The target is a putative ring-cleaving dioxygenase, or possibly one domain of it.

Target sequence: MGKVLVPHFGVHLSAPEFAALKQRLNDQNISYVDEPYIRFKGSDFEQETFFIADPAGNILEIKTMKHPEKLFD

Starting nanobody, numbered sequentially along the chain: DVQLVESGGGLVQPGGSLRLSCAASGRTFSSSTYGWFRQAPGKAREFVVAINSDGSTDDAVSLEGRFTISRDNAKNTVYLQINSLRPEDTAVYYCASTESPYPLPPIQLRYADYWGQGTLVTVSS

The predicted pose of the binder on its target:
């Protein structure tokens, strides 16, 4: 575990909403705090995640689940 | 105290493959998350791939799956397989490690307790 935990707020989006947000960020040349990555690759819990800062400086974790139907199994 | 030593870097041609090694010593290897980061000249250090203590992996989307991490607990070694090398993959590659009983997101691994000295990969144009 690192010595400093980065404070952040998590937001789960549907796949279309997630893609639309990425497009808007790219269109507006807004930089990621942490660029998109895949977590738990190949598993039922696979997700894509990125981090951005809002205008007030809050760190937001934006994620979408690749298999949202399996969250209820 | 954990020491991480990367090896396997060198000069390679575009389209080639390379395997980097990160040998860990000092602590119990199996309870740690390991990651690979890279830093090209004039650029910020960027996340490449990670493997958690439970074996789950996390990949940077921009690298299009060309980078594969694996671990060998018997040898206390983590590997980075790089395929379809491109000139933009030229960078110093760093191994990073922190002890964690659960998977860590890459943003937390950026603040890992232990870092190697790095190994240079140069892809000729």

Every structure described here, and every gain, loss or lack of change in binding, is a computational estimate rather than a measurement.

Applied to the starting nanobody, Tyr102Leu is predicted to be neutral for binding. Neither side chain at this CDR3 position makes a steady contact with the target, so there is apparently little to lose or gain. The starting design remains the reference, meaning the best design so far, from which each mutant is made and against which it is judged.

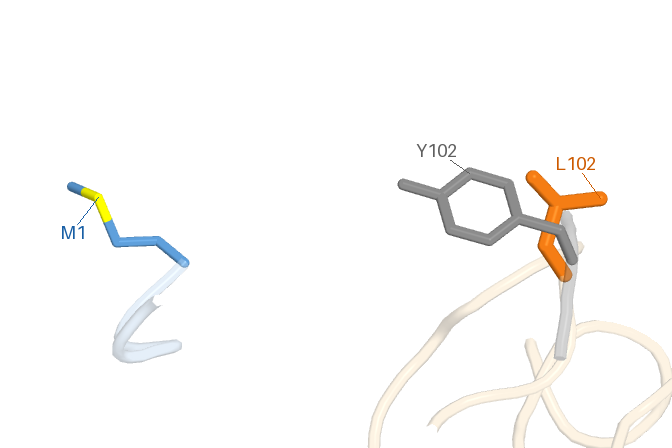
Tyr102Leu near target Met1, with the old side chain in gray, the new one in orange and target residues in blue. The close-ups each come from a single predicted structure, whose polar contacts are dashed; a bond that most other predictions lack is treated as absent in the text.

The mutant combining Ser56Gly, Pro105Val, Ile107Tyr and Tyr111Pro is predicted to bind worse. In the reference, CDR3 residue Ile107 rests against target Val6 and Phe51 and makes a backbone hydrogen bond to target Asp34. Ser56 in CDR2 and Pro105 and Tyr111 in CDR3 only graze the target. The mutant cannot be placed reliably, so no single replacement can be blamed, and the set is dropped.

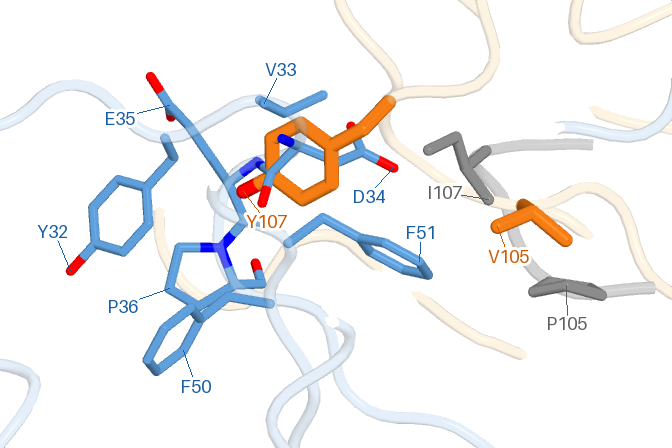
Ile107Tyr and Pro105Val, with the mutant laid onto the earlier pose, near target residues Tyr32 to Pro36, Phe50 and Phe51.

The Asp58Tyr change seems to hurt predicted binding. Asp58, in CDR2, lies against target Arg39 and hydrogen-bonds to the backbone of target Phe40. With tyrosine there, the binding mode becomes uncertain. A small acidic side chain plausibly suits this spot beside an arginine better than a bulky neutral ring does, and Asp58 stays.

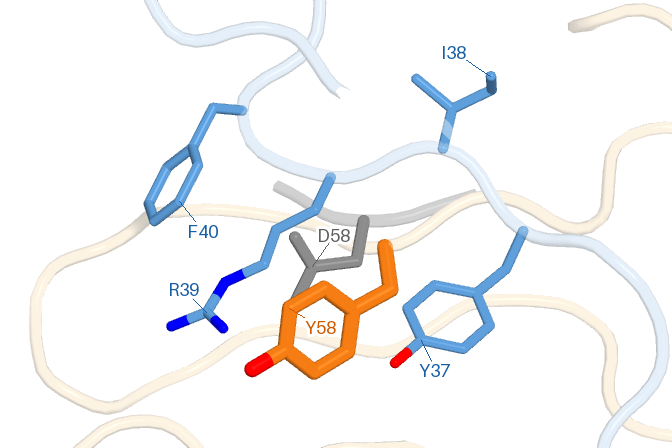
Asp58Tyr beside target Tyr37, Ile38, Arg39 and Phe40.

For Asp59Phe, the predicted change in binding is essentially none. Asp59, also in CDR2, forms a salt bridge with target Lys41 and pairs its backbone with that of target Ile38. Phenylalanine keeps the backbone bond and gives up the salt bridge, lying against both Ile38 and Lys41. Added nonpolar contact may offset the lost charge pair. The reference is unchanged.

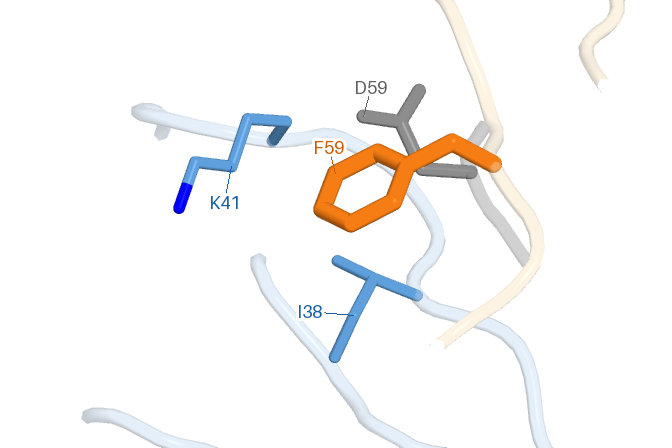
Asp59Phe with target Ile38 and Lys41.

With Thr57Tyr, binding rises in the model. Thr57 in CDR2 makes backbone-to-backbone hydrogen bonds with target Phe40 and Lys41. Tyrosine preserves them and also leans against Lys41. The long hydrocarbon stem of a lysine is a good surface for an aromatic ring, which probably accounts for the gain. This mutant becomes the reference.

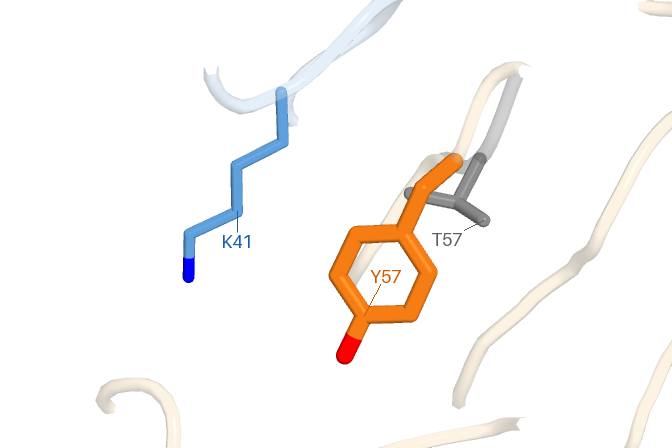
Thr57Tyr next to target Lys41.

Applied to the new reference, Ile107Phe is expected to favor binding. Here Ile107 contacts target Phe51 and makes its backbone hydrogen bond to target Asp34. Phenylalanine keeps both and extends across target Val33, Asp34 and Ile59, suggesting that it fills a largely hydrophobic patch more completely.

Elsewhere, binder Asp58 gains contact with target Tyr37 and binder Pro106 with target Asp34, while binder Glu46 is no longer close to the like-charged target Glu35. Phe107 is carried forward.

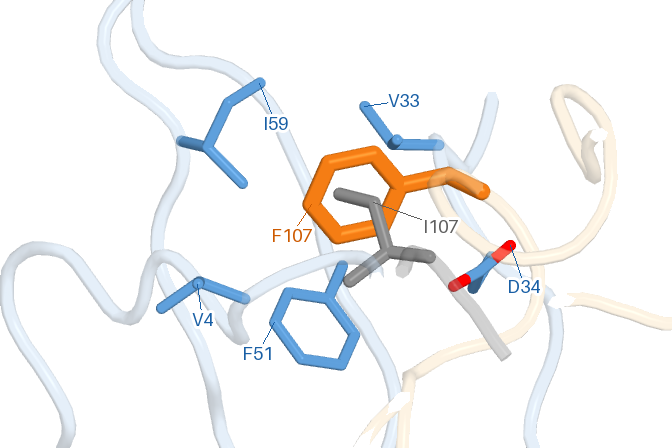
Ile107Phe among target Val4, Val33, Asp34, Phe51 and Ile59.

Gln108Leu is predicted to be strongly detrimental to binding. Gln108, in CDR3, hydrogen-bonds to the backbone of target Val4 and sits against target Leu5. Leucine has no polar group to offer and makes no lasting contact. Binder Ser56, Asp58 and Pro106 also lose their packing against target Phe40, Tyr37 and Asp34, respectively, although Asp58 gains a salt bridge with target Arg39. The glutamine may help position the loop, and it is retained.

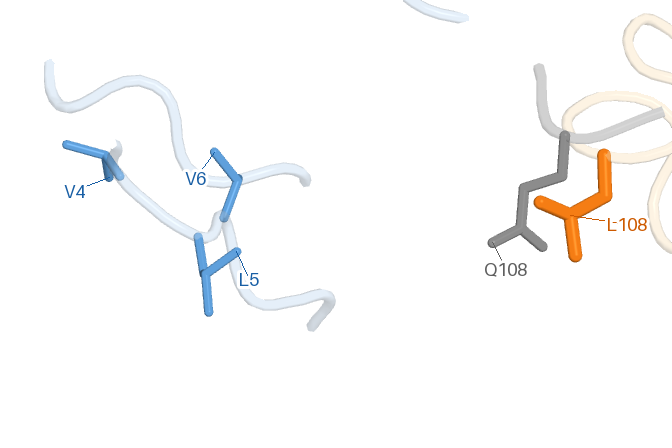
Gln108Leu near target Val4, Leu5 and Val6.

The mutant carrying Asn52His, Asp59Ile, Pro106Tyr and Phe107Tyr is predicted to bind better. In CDR2, His52 reaches target Phe40, whereas the asparagine has no steady partner. Ile59 keeps the backbone bond to target Ile38 and nestles against that residue, but loses the salt bridge with target Lys41. Framework residue Glu64 of the binder now pairs with that lysine, and binder Asp58 forms a salt bridge with target Arg39.

In CDR3, Tyr106 lies against target Asp34 and Tyr37 as the proline does, adding backbone hydrogen bonds to both and a hydrogen bond to the backbone of target Glu35. Unlike proline, tyrosine has both a backbone NH and a hydroxyl to donate. Tyr107 keeps the contacts of Phe107, while binder Val61 loses those with target Pro36 and Glu48. No one replacement can take the credit, and all four enter the reference.

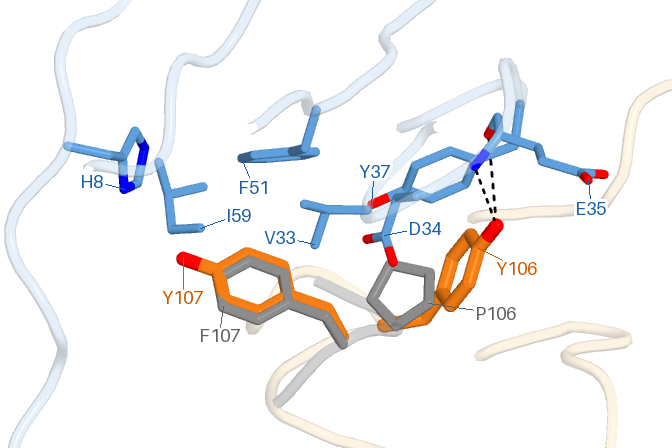
Phe107Tyr and Pro106Tyr with target His8, Val33, Asp34, Glu35, Tyr37, Phe51 and Ile59.

On this new background, Gln108Leu seems to hurt predicted binding again, though less severely. Gln108 now only brushes target Lys3, Leu5 and Val6, and leucine has no steady contact. Binder Val61 regains target Pro36 and Glu48, but binder Asp58 loses target Tyr37, Pro103 loses target Phe40, and Leu104 loses its backbone bond to target Arg39. The cost therefore looks indirect, perhaps arising from how CDR3 sits. Gln108 stays.

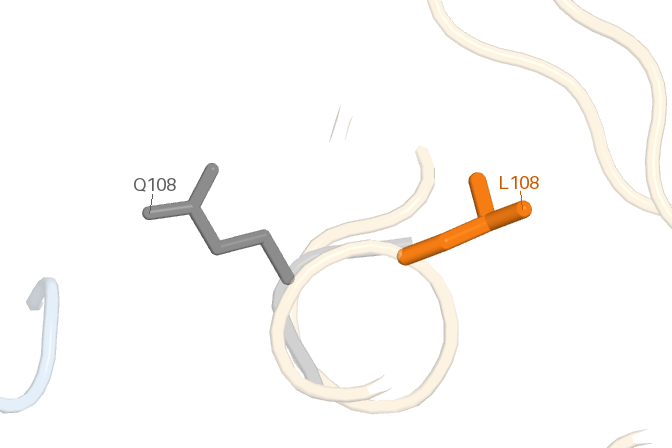
Gln108Leu, with the old binder laid onto the new pose and no target residue close enough to be drawn.

For Tyr57Gly, Asp58Tyr, Pro103Ala and Pro105Tyr together, the predicted change in binding is a large decrease. The replacements remove the ring resting on target Lys41, the acid paired with target Arg39, and the CDR3 prolines that meet target Phe40 and Phe51. No reliable binding mode emerges. Asp58Tyr is already unfavorable alone on an earlier background, but the shares of the loss cannot be separated, and none of the four is kept.

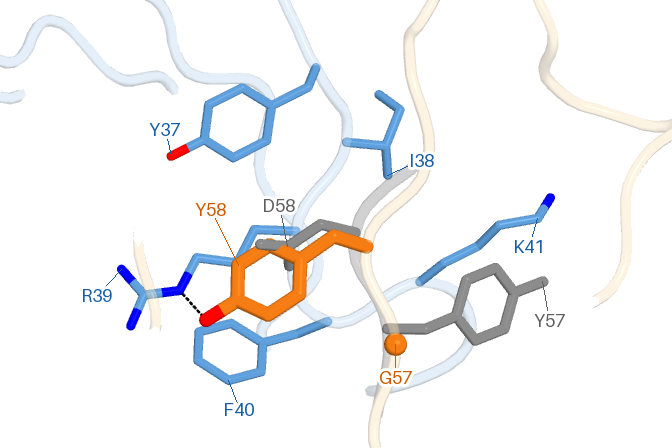
Asp58Tyr and Tyr57Gly along target residues Tyr37 to Lys41.

With Leu104Val, binding holds steady in the model. This CDR3 residue hydrogen-bonds to target Arg39 through its backbone, which valine does just as leucine does. The length of the aliphatic side chain seems to matter little, and the reference keeps Leu104.

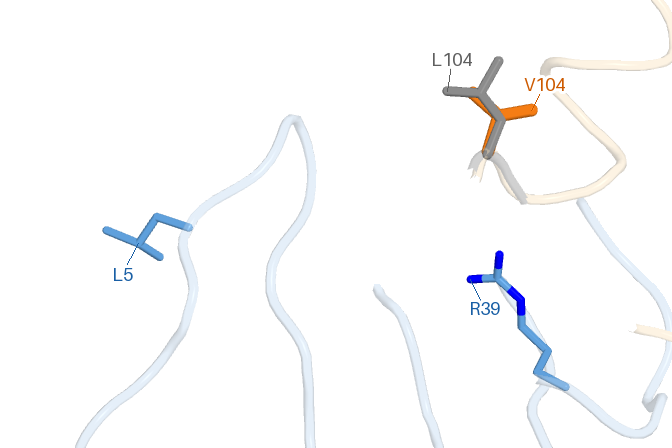
Leu104Val near target Leu5 and Arg39.

Applied to the reference, Pro105Val is expected to disfavor binding. Pro105 sits against target Phe51, whereas valine loses that contact and only skims target Tyr37. Binder Tyr106 also loses its hydrogen bond to target Glu35, and binder Glu64 no longer lies against target Lys41, although Val61 recovers its earlier contacts. Proline restricts the backbone and may hold CDR3 in a shape that serves its neighbors. It is retained.

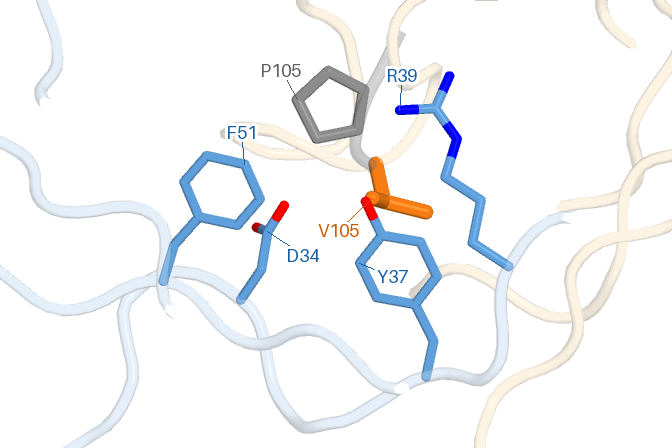
Pro105Val with target Asp34, Tyr37, Arg39 and Phe51.

Tyr102His is predicted to be neutral for binding. Like tyrosine and leucine at this position, histidine finds no stable partner on the target. The side chain appears to contribute little to the interface, and the reference is unchanged.

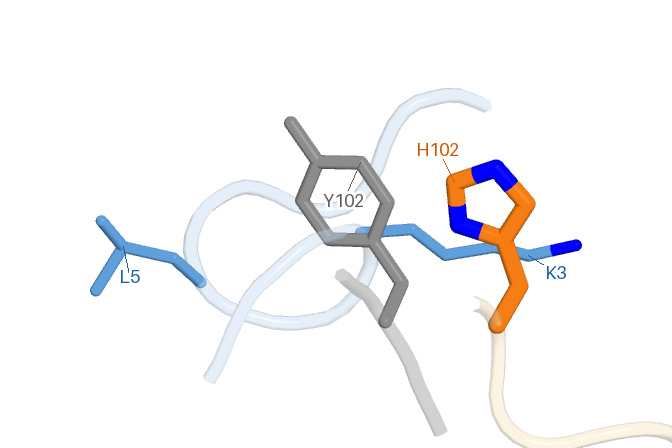
Tyr102His near target Lys3 and Leu5.

The Pro105Met mutant is predicted to bind worse. Methionine still reaches target Phe51, but the pose shifts. Binder Phe47 and Asp58 lose contact with target Tyr37, and the salt bridge from Asp58 to target Arg39 breaks, while Val61 again recovers its contacts. Touching Phe51 is evidently not enough. Together with the valine result, this suggests that the shape and rigidity of proline matter, so Pro105 stays.

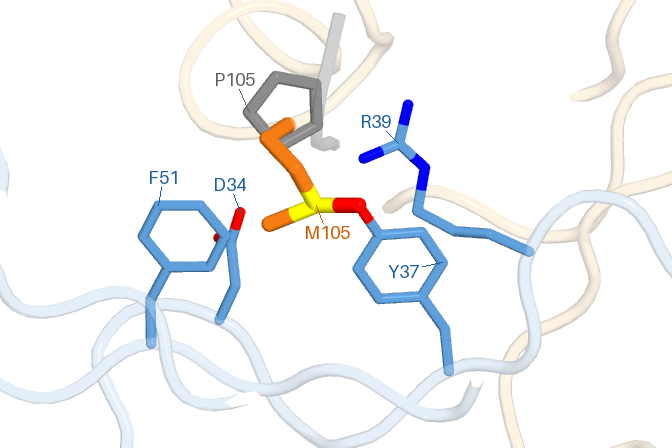
Pro105Met with target Asp34, Tyr37, Arg39 and Phe51.

The combination of Ser56Lys, Ile59Phe, Leu104Tyr and Asp113Glu seems to hurt predicted binding. Lys56 keeps target Phe40 and adds Ser43, and Phe59 keeps target Ile38 and adds Lys41. Tyr104 trades the backbone bond to target Arg39 for packing against Arg39, Phe51 and Glu61. In CDR3, Glu113 loses the contact that aspartate makes with target Lys3.

Binder Glu64 also loses its salt bridge with target Lys41, and Asp58 its contact with target Tyr37. The lost polar bonds may outweigh the added packing, but the cause is not isolated. The set is dropped.

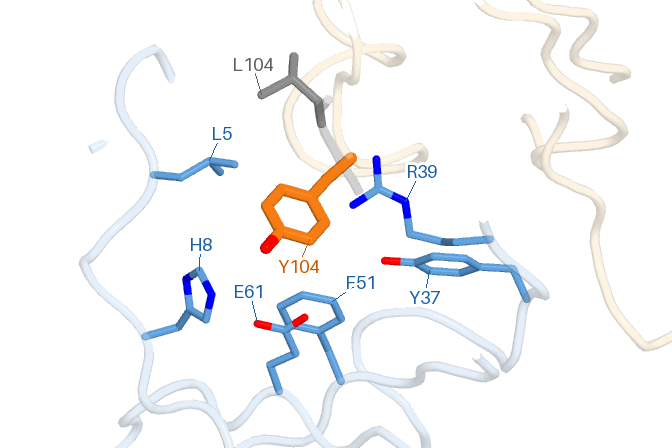
Leu104Tyr among target Leu5, His8, Tyr37, Arg39, Phe51 and Glu61.

For Tyr57Gly, Asp58Glu, Tyr102Gly and Tyr106Phe together, the predicted change in binding is a large decrease. Gly57 keeps the backbone bonds but has no side chain to lay against target Lys41. Glu58 reproduces the contacts of aspartate, and position 102 remains unengaged. Phe106 still lies against target Asp34 and Tyr37 but loses the hydrogen bonds to Asp34 and Glu35.

Binder His52 also comes away from target Phe40, and binder Glu64 stops packing against Lys41. The missing ring at 57 and hydroxyl at 106 are plausible causes, though this mutant cannot separate them from the other replacements. None is kept.

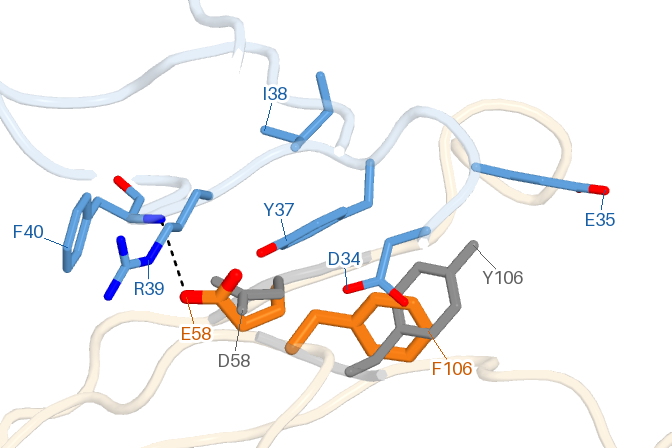
Asp58Glu and Tyr106Phe with target Asp34, Glu35 and Tyr37 to Phe40.

With Asp113Gln, binding holds steady in the model. Asp113 touches target Lys3, and glutamine makes no persistent contact. Losing this one at no evident cost suggests that it is peripheral. The reference keeps Asp113.

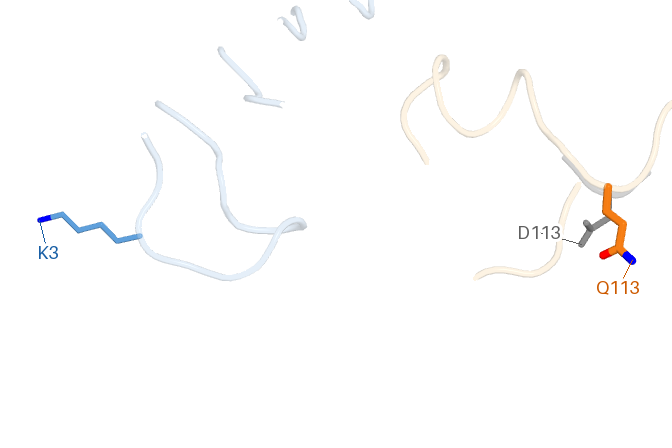
Asp113Gln near target Lys3.

Applied together to the reference, Pro103Thr, Tyr106Phe, Gln108Leu and Ala112Thr are expected to disfavor binding. All four lie in CDR3. Thr103 loses the proline's backbone bond to target Arg39 and its contact with target Phe40. Phe106 gives up the tyrosine's hydrogen bonds and trades target Tyr37 for Val6, Phe51 and Ile59, while still touching Asp34. Leu108 and Thr112 lose the faint contacts of their predecessors.

Binder Leu104 and Pro105 also lose their holds on target Arg39 and Phe51, suggesting a rearranged loop. Gln108Leu is unfavorable alone, so the other replacements cannot be judged individually. The set is dropped.

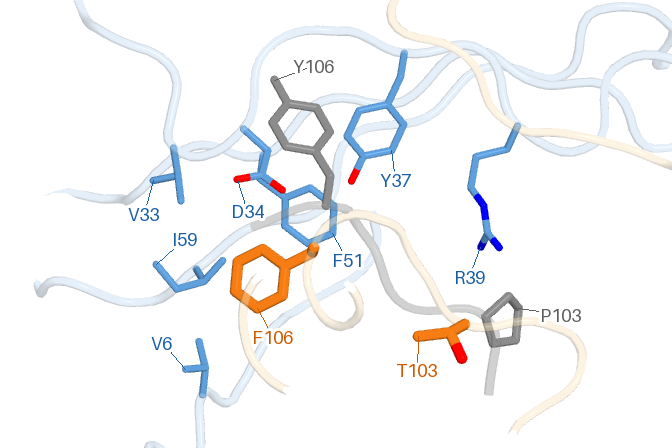
Tyr106Phe and Pro103Thr with target Val6, Val33, Asp34, Tyr37, Arg39, Phe51 and Ile59.

The best design overall carries Asn52His, Thr57Tyr, Asp59Ile, Pro106Tyr and Ile107Tyr, the last reached by way of phenylalanine. It is predicted to bind far better than the starting nanobody, with moderate confidence in the modelled interface.

Final sequence: DVQLVESGGGLVQPGGSLRLSCAASGRTFSSSTYGWFRQAPGKAREFVVAIHSDGSYDIAVSLEGRFTISRDNAKNTVYLQINSLRPEDTAVYYCASTESPYPLPYYQLRYADYWGQGTLVTVSS

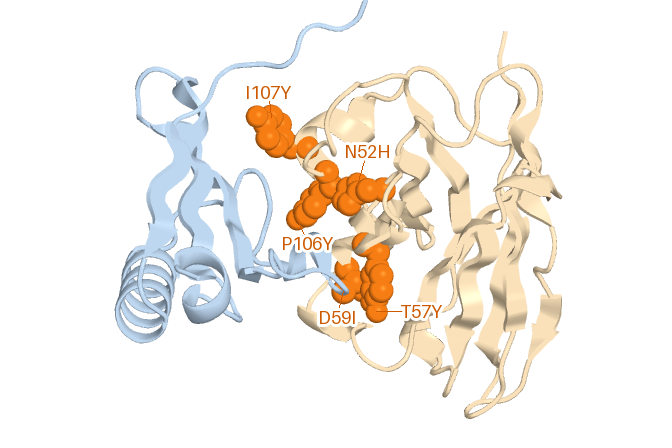
The whole final complex, with the target in pale blue, the binder in pale orange and the side chains that differ from the start as orange spheres.

Against this target, the predictions favor a binder that pairs its CDR2 backbone, at positions 57 and 59, with the target strand running from Tyr37 to Lys41. They favor an aromatic ring at binder position 57 to lie against target Lys41, and an acid at 58 beside target Arg39. Binder position 59 can be hydrophobic against target Ile38, and in the best design framework Glu64 supplies the salt bridge to Lys41 while His52 meets target Phe40.

In CDR3, the predictions favor an aromatic residue at 107 to cover target Val33, Phe51 and Ile59, proline at 105 and glutamine at 108. Tyr106, with its hydrogen bonds around target Asp34, Glu35 and Tyr37, and Pro103, against target Arg39 and Phe40, also look worth keeping, although neither is tested alone. Binder positions 102 and 113 tolerate the single replacements tried, and 104 accepts valine.

The replacements to avoid are tyrosine at 58, valine or methionine at 105 and leucine at 108, with glycine at 57 also suspect. Extra contacts alone are a poor guide: binder Val61 regains target Pro36 and Glu48 in several mutants that are nonetheless predicted to bind worse.